How does a small protein grip a surface that is partly greasy and partly polar? The target here, a transporter from an unclassified Mesorhizobium, presents a strand, a neighboring helix and the loops around them. Nonpolar side chains lie among charges and backbone groups, and any polar group that a binder hides from water needs a new partner.

The target sequence is: MSSKAPIRIAVLVNSASGADRTEFDRFIAVYYALLDAGAEVLVASASGGHPWPKRLKPSGEEPDELAARFQSDWHARDDLANTLQFGQLFVEDFQGGFCVGEPGAIWRGTDLDSVEALIARFLQAGKPIAVVPSLFDITPTGAADGLLILSDGKWPPIATVRALLAAATQFDNRRIEP

The starting design, a minibinder of 66 residues, is: SKNYEIEEDVPIDDDLANKFYDILLEIVEEYNPPPSRTLAMILRRNGKIYTFEFKDGKFRPEIEEA

Predicted structure:
């Protein structure tokens, strides 16, 4: 297998908060930054299906460039409307993950289908995962063999995506070792 | 014209941890973020916790025993 196989990223949409528009705006920025960098993306949520079933209205009259791109992009809309549930993901299929929306304490292990449990599984599998935004109070004692990437949410998402993809490349063990 | 300061006070004795330090440093240098931004990488290896953090306009490594 060629070491040039695409990096495959699970985008974890944590839609539990009441900040749906902010999380949606971050999602489309992360989604397109990953695709434009040549990554493959699978989108997941707690419920599966569309994580934001209520109508999301763009701010102001003029849609920004990413919102306009998303509106005309049937593949992206289909990916978001048909998310897998967190518990259905096999971390072995991915080189990393990107969590959109602040999780609770990752290591508490409350619900196997929770975003927290999935983040922990990525770390335990020795894989990088980004969490945006993060209050830094979720730093797990057991980051295990993985890499936790945290940002305050004010960074342009492309910077955190670059960090994730660079890290995923370092952890990618699909037939690239001697 | 840099908005940040790089602190180098702890040698990193793990090859993988060094690579992640370099990745994050490269992003911070290219992006030149204002002091209000935070970005971190946290890695546990060989009984140690490596934290590479940009915060309050400073970029620094921190190594702790796990």
């Amino acid at each position: 297998m060629s070491s040039k196989a695409p990096i495959r990223i699970a985008v974890l949409v944590n839609s539990a908060s009441g900040a749906d528009r902010t999380e949606f705006d971050r999602f489309i920025a992360v989604y397109y930054a990953l695709l434009d960098a040549g990554a493959e993306v699978l989108v997941a949520s707690a419920s599966g299906g569309h994580p934001w079933p209520k109508r999301l209205k763009p701010s102001g009259e003029e849609p920004d460039e990413l919102a306009a791109r998303f509106q005309s992009d049937w593949h992206a809309r289909d990916d978001l409307a048909n998310t897998l549930q967190f518990g259905q993901l096999f971390v072995e299929d991915f080189q990393g993950g990107f969590c959109v929306g602040e999780p609770g304490a990752i290591w508490r292990g409350t619900d196997l289908d929770s975003v927290e449990a999935l983040i922990a599984r990525f770390l335990q599998a020795g894989k990088p995962i980004a969490v945006v935004p993060s209050l830094f109070d979720i730093t797990p004692t057991g980051a295990a063999d993985g890499l936790l990437i945290l940002s305050d949410g004010k960074w342009p998402p492309i910077a955190t995506v670059r960090a994730l993809l660079a890290a995923a490349t370092q952890f990618d063990n699909r037939r690239i070792e001697p | 014209s840099k908005n940040y300061e790089i602190e180098e006070d702890v040698p990193i004795d793990d090859d993988l941890a060094n690579k992640f330090y370099d990745i994050l440093l490269e992003i911070v240098e290219e992006y030149n973020p204002p002091p209000s931004r935070t970005l971190a990488m946290i890695l546990r290896r060989n009984g140690k916790i490596y934290t590479f953090e940009f915060k309050d306009g400073k970029f620094r490594p921190e190594i702790e025993e796990a």

Every structure and outcome here is computed, and none comes from a binding experiment. In the starting model, the binder's first helix lies against the target helix, its second strand pairs with the target strand, and the loop between them meets target W155. This design is the current lead to begin with, and each mutant is made from and compared with the lead of the moment.

What happens when F20->G in the binder's helix is combined with A40->L in its strand? Predicted binding is essentially unchanged, and the lead stays. Glycine gives up the ring's packing against target L147, A167 and Q170 and only grazes F171. Leucine keeps alanine's contact with target F136 and adds packing on L150. A loss and a gain may be cancelling, though the pair cannot establish that.

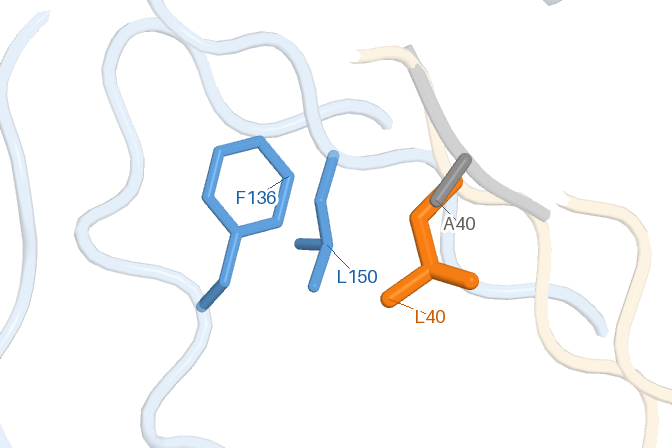
A40->L beside target F136 and L150, with the old side chain gray, the new one orange and target residues blue. In every panel, a dashed line is a polar contact in that particular model; the text goes by what most predictions agree on, which may be fewer bonds.

How does the binder's loop respond to R37->A and T38->F? Predicted binding stays about level, so neither is kept. Alanine loses arginine's hydrogen bond to the backbone of target K154 but still touches W155. Phenylalanine trades threonine's side-chain hydrogen bond to target D152 for packing on L150 and S151. The backbone bonds to D152 persist, which may explain the tolerance.

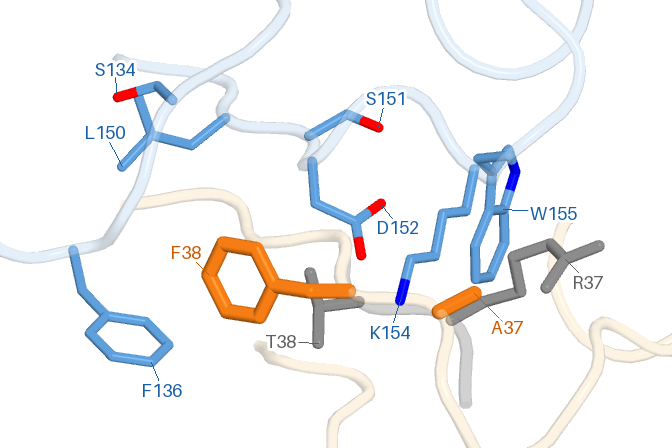
T38->F and R37->A with target F136, L150, D152, K154 and W155.

What about I27->R in the helix, with R37->K in the loop? Predicted binding is far weaker, and the mutant is dropped. It cannot be placed reliably on the target, so its contacts are unknown. Binder I27 normally rests against target R162 and A163, and arginine would bring one positive charge up to another. That seems a likelier cause than the conservative change at 37.

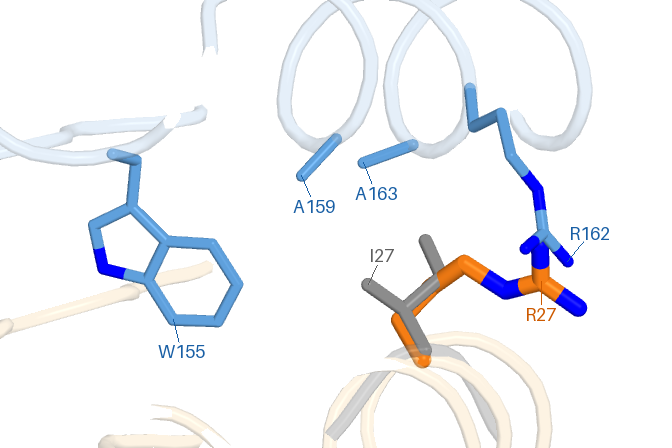
I27->R laid onto the current lead's pose, near target W155, A159, R162 and A163.

Does it matter if two helix rings exchange a hydroxyl, through F20->Y and Y31->F? The pair is predicted to strengthen binding, and this mutant becomes the current lead. Y20 touches the same target residues as before. F31 retains target W155 and P156 and also reaches I158 and A159. This nonpolar patch plausibly prefers a ring with no hydroxyl to bury, although the two substitutions are not separated here.

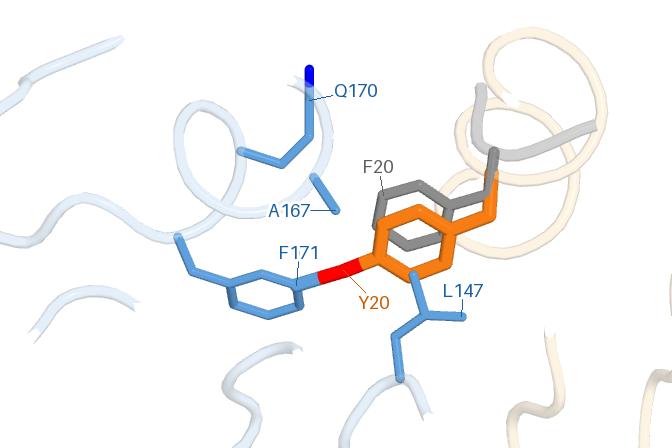
F20->Y among target L147, A167, Q170 and F171.

What follows from I23->W in the helix and R37->I in the loop? The mutant is expected to be a much weaker binder and is set aside. Position 23 shifts from target A163 and A166 to A166, A167 and Q170, while I37 keeps the loop's packing but loses the hydrogen bond to target K154. Tryptophan may be too bulky where the helices meet over small alanines, but either substitution could contribute.

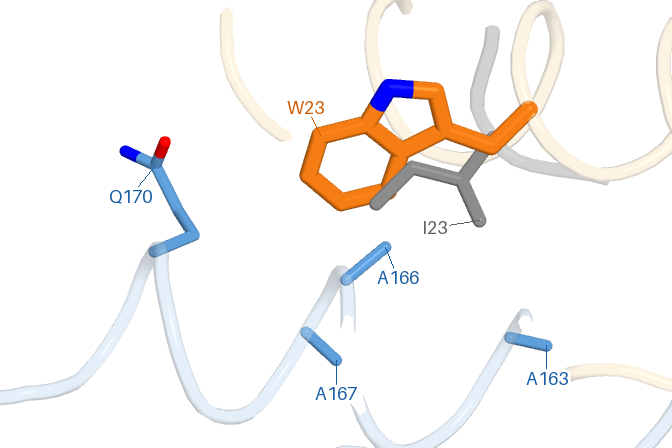
I23->W facing target A163, A166, A167 and Q170.

Suppose tyrosine enters both loop and strand, as R37->Y and L43->Y? Predicted binding hardly moves, and the lead stands. Y37 hydrogen bonds to target S151 and T160 in place of K154, and Y43 extends from target L147 to D145 and G146. Meanwhile binder L39 loses target S151 and W155, so the new contacts may simply replace old ones.

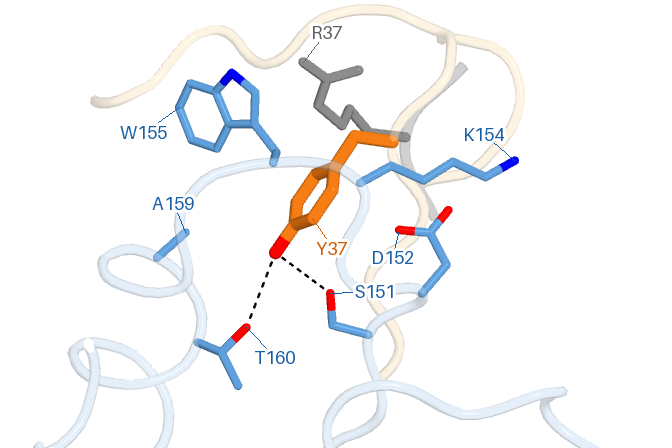
R37->Y with target S151, K154, W155 and T160.

How does the strand take L39->V together with A40->W? Predicted binding is reduced, and neither is carried forward. Valine still meets target S151 and W155, and tryptophan adds packing on L150 while keeping the backbone bond. Nearby, however, binder F31 loses target W155, and binder T38 loses packing on F136 and D152. A shorter side chain beside a much larger one may unsettle the surrounding fit.

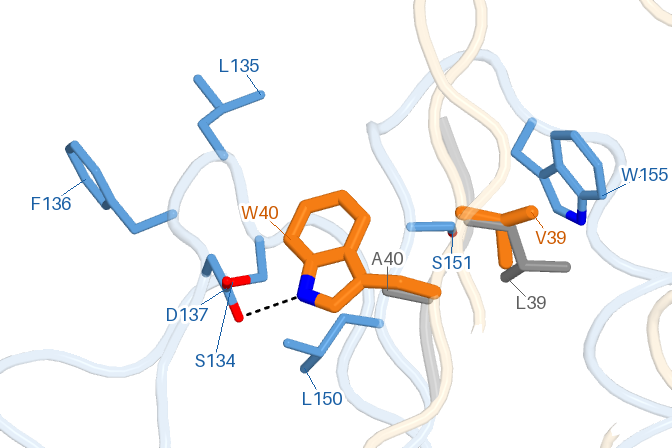
A40->W and L39->V with target F136, L150, S151 and W155.

What do K19->H in the helix and F54->Y in the third strand do? They leave predicted binding about where it was, and the lead is retained. Histidine lies against target Q170 just as lysine does, while tyrosine only brushes W155, on which phenylalanine rests. Both positions look peripheral, at least for these substitutions.

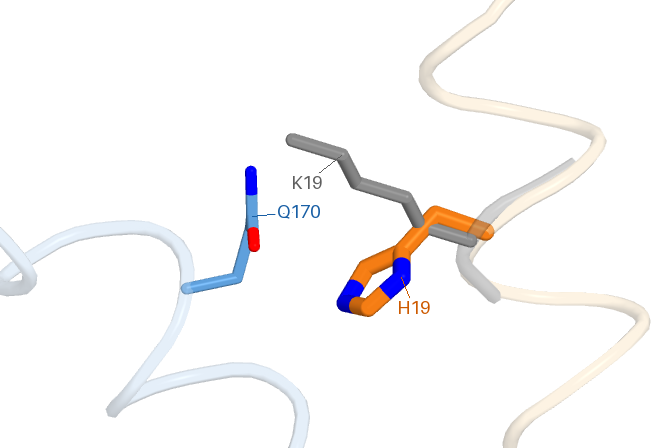
K19->H next to target Q170.

And if the strand receives L39->M and A40->L? Predicted binding is stronger, and both pass into the current lead. Methionine keeps target S151 and W155 and also reaches I149 and T160, as a long, flexible side chain can. Leucine covers target F136 and L150 with the backbone bond intact. Both appear to fill space along the paired strands, and neither can be credited alone.

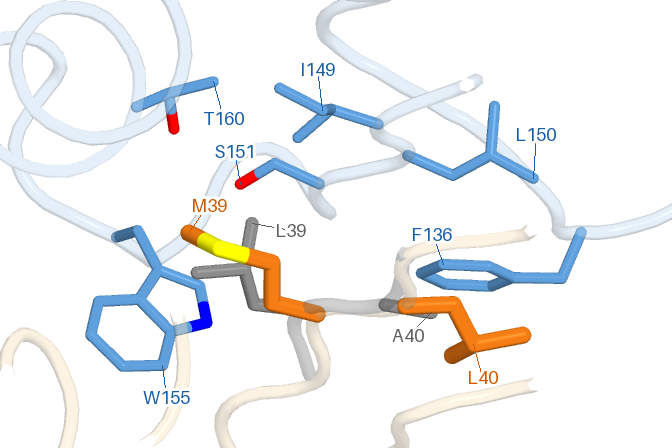
L39->M and A40->L with target F136, I149, L150, S151, W155 and T160.

What comes of changing the helix rings by Y20->W and F31->M? This mutant is inferior by the score and is not kept. Tryptophan adds target A166 and F171, but binder I23 loses target A163 and A167, and methionine at 31 no longer reaches target I158. The larger ring may displace its neighbor on the helix, or methionine may cover its patch less well than phenylalanine.

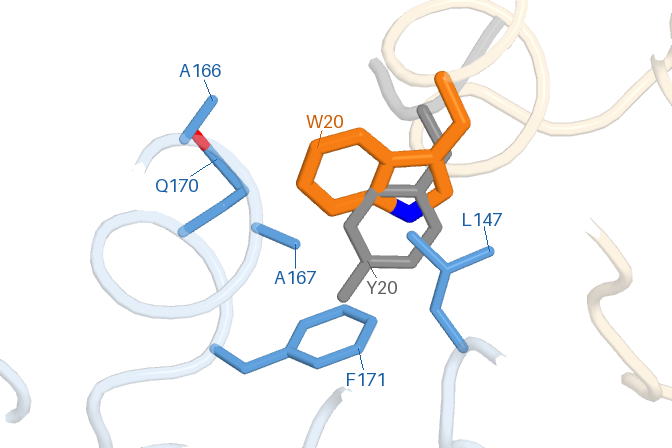
Y20->W among target L147, A166, A167, Q170 and F171.

What if two arginines go, through R37->I in the loop and R44->Q in the strand? The pair is predicted to weaken binding, so both arginines remain. Their hydrogen bonds to the target backbone, at K154 and T141 respectively, disappear, and glutamine merely skims the target loop from P140 to D145. Since alanine and tyrosine at 37 also lose the K154 bond without evident cost, isoleucine's branched shape or the change at 44 is the likelier cause.

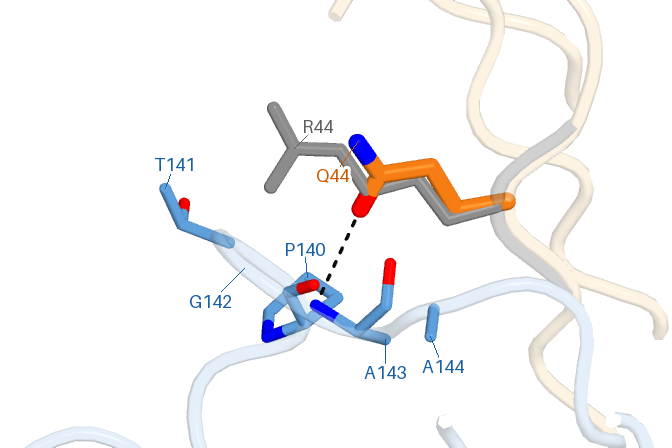
R44->Q along the target loop from P140 to A144.

How do I42->K and R44->H fare in the strand? Predicted binding is about the same, and the lead holds. Lysine loses packing on target L148 but keeps the backbone pairing and the P140 contact, and it hydrogen bonds to I138 and T139. Histidine bonds to the backbone of target G142 instead of T141. The new polar partners may compensate for the lost packing.

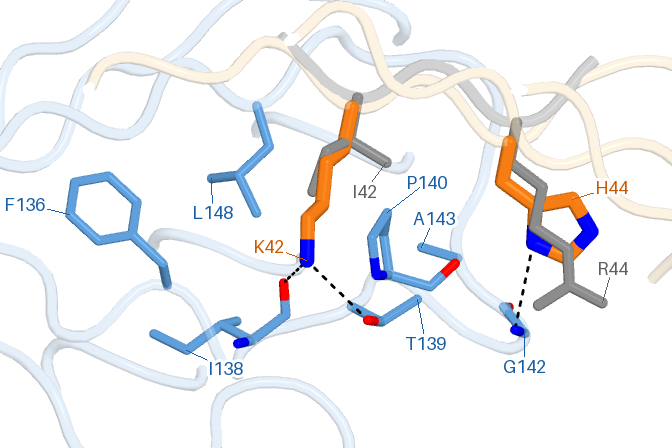
I42->K and R44->H with target I138, T139, P140, G142 and L148.

What is the effect of two acids, I27->E in the helix and I42->D in the strand? Predicted binding is sharply reduced, and the mutant is discarded. No dependable arrangement of the complex emerges. In the lead, I27 lies on target W155, R162 and A163, and I42 on P140 and L148. Burying carboxylates there is probably costly, even near R162, and aspartate also suits strands poorly.

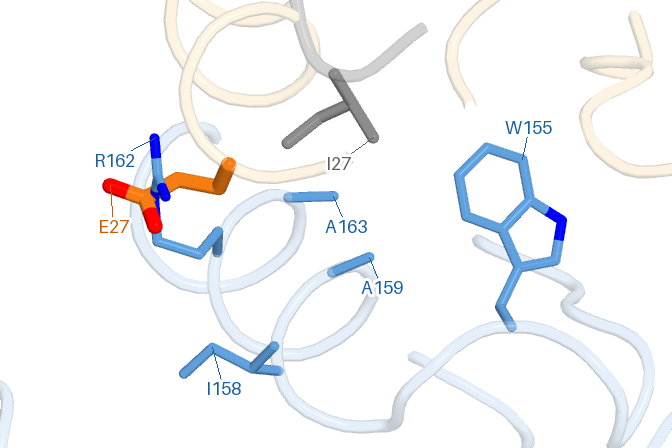
I27->E laid onto the current lead's pose, near target W155, A159, R162 and A163.

What happens if Y20->F restores the original helix ring while R44->P alters the strand? Predicted binding is effectively unchanged, and the lead keeps Y20 and R44. Phenylalanine holds tyrosine's contacts and adds target F171. Proline exchanges the hydrogen bond to target T141 for packing on P140. The hydroxyl at 20 thus seems dispensable, which hints that Y31->F matters more in the earlier ring exchange.

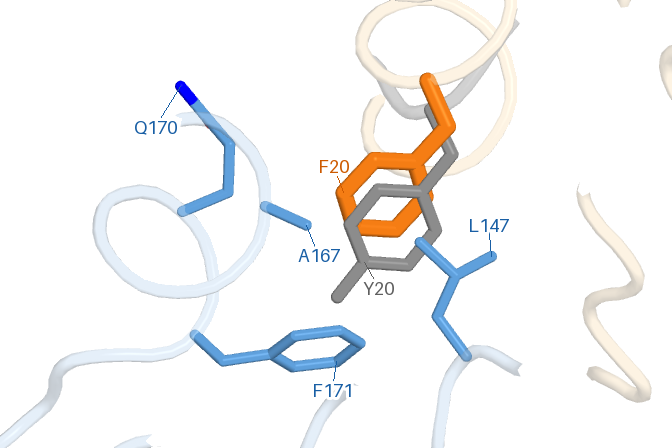
Y20->F with target L147, A167, Q170 and F171.

Do shorter polar side chains, E30->D in the helix and R37->N in the loop, make a difference? Predicted binding shows no real change, and neither is adopted. Aspartate preserves the salt bridge to target R162. Asparagine stays against target K154 and W155 without arginine's hydrogen bond, further evidence that this bond is optional.

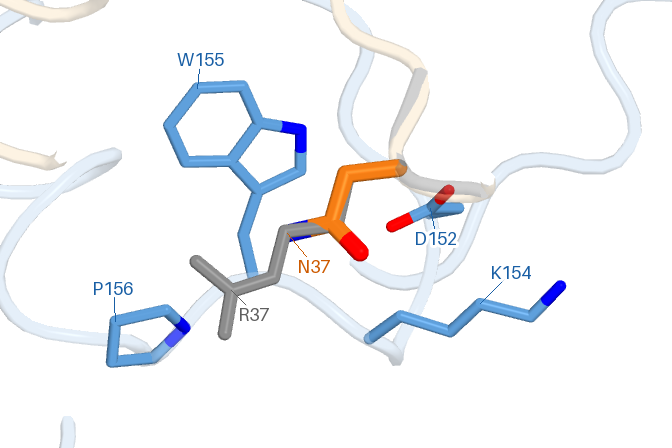
R37->N beside target D152, K154, W155 and P156.

What of L43->Q and R44->L, which reverse the order of nonpolar and polar residues in the strand? Predicted binding is weaker, and the lead stays. Glutamine, in place of leucine's packing on target D145, touches P140 and A143 and hydrogen bonds to the loop backbone. L44 loses the bond to target T141, and farther off, binder I23 and F31 lose target A167 and W155 respectively. The local bonds may come at the expense of the helix's seating.

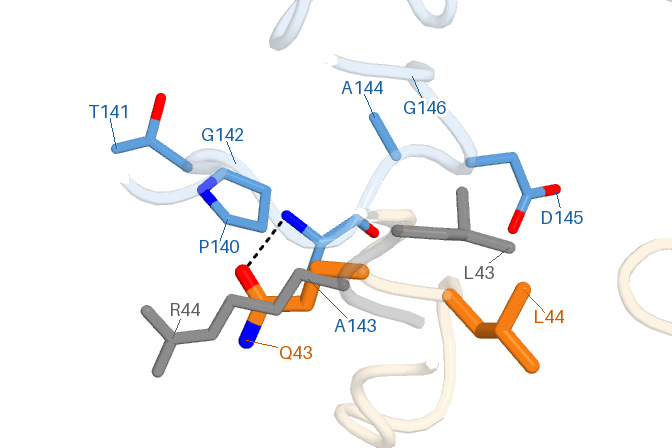
L43->Q and R44->L along the target loop from P140 to G146.

How does the helix manage with the smaller residues of Y20->H and F31->V? The mutant is expected to be a weaker binder and is passed over. Histidine retains tyrosine's target contacts and adds F171, whereas valine keeps W155 and P156 but falls short of I158 and A159. Lost reach at 31 is a plausible cause, though histidine's polarity may also count.

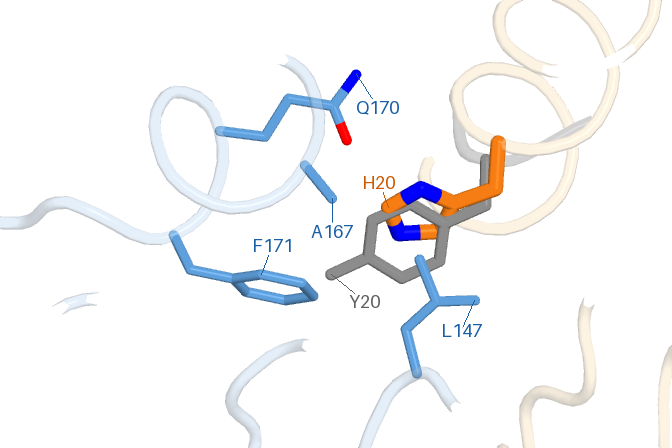
Y20->H among target L147, A167, Q170 and F171.

And when F31->V is paired with R37->P in the loop? Predicted binding is much weaker, so the lead is unchanged. Valine again misses target I158 and A159, proline loses the bond to K154, and binder I23 slips off target A163 and A167. Proline's constraint on the loop backbone may compound the loss of the ring, but the contacts do not fully explain so large a drop.

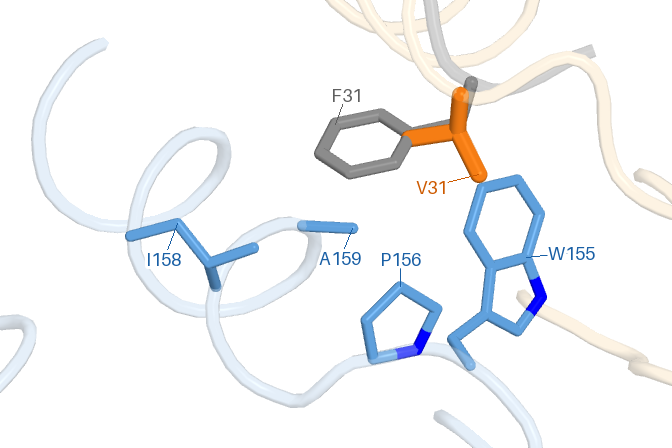
F31->V facing target W155, P156, I158 and A159.

The best design of the series therefore carries F20->Y, Y31->F, L39->M and A40->L. Its predicted binding is far stronger than that of the start, and its interface is modelled with confidence.

Its sequence is: SKNYEIEEDVPIDDDLANKYYDILLEIVEEFNPPPSRTMLMILRRNGKIYTFEFKDGKFRPEIEEA

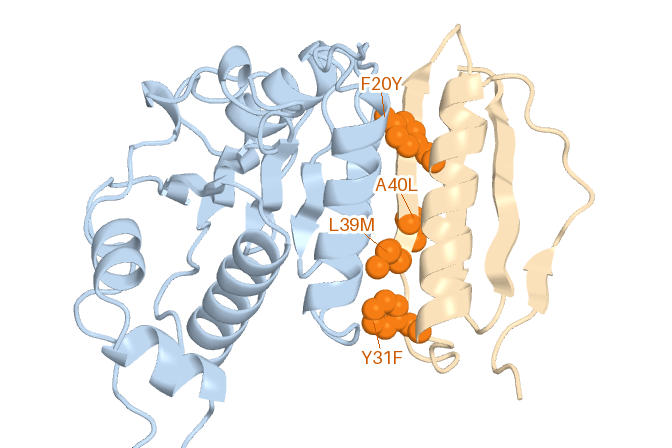
The whole final complex, with the target pale blue, the binder pale orange and the side chains that differ from the start as orange spheres.

What, then, does this target want from a binder? The predictions favor backbone pairing from binder positions 38, 40 and 42 to target D152, L150 and L148, flanked by nonpolar side chains of suitable size. Methionine at 39 with leucine at 40 is the preferred combination, while valine with tryptophan is disfavored. On the binder's helix, they favor phenylalanine at 31 against target W155, P156, I158 and A159, isoleucines at 23 and 27 against the target helix, and tyrosine or phenylalanine at 20. Either acid at 30 can pair with target R162.

Binder positions 19, 37, 44 and 54 allow more variety, although every mutant with isoleucine, proline or lysine at 37, or glutamine or leucine at 44, has weaker predicted binding. Because the substitutions come in pairs, blame for any single one is an inference. With that caution, the predictions argue most against a charge of either sign at 27, tryptophan at 23, aspartate at 42 and the loss of the aromatic ring at 31.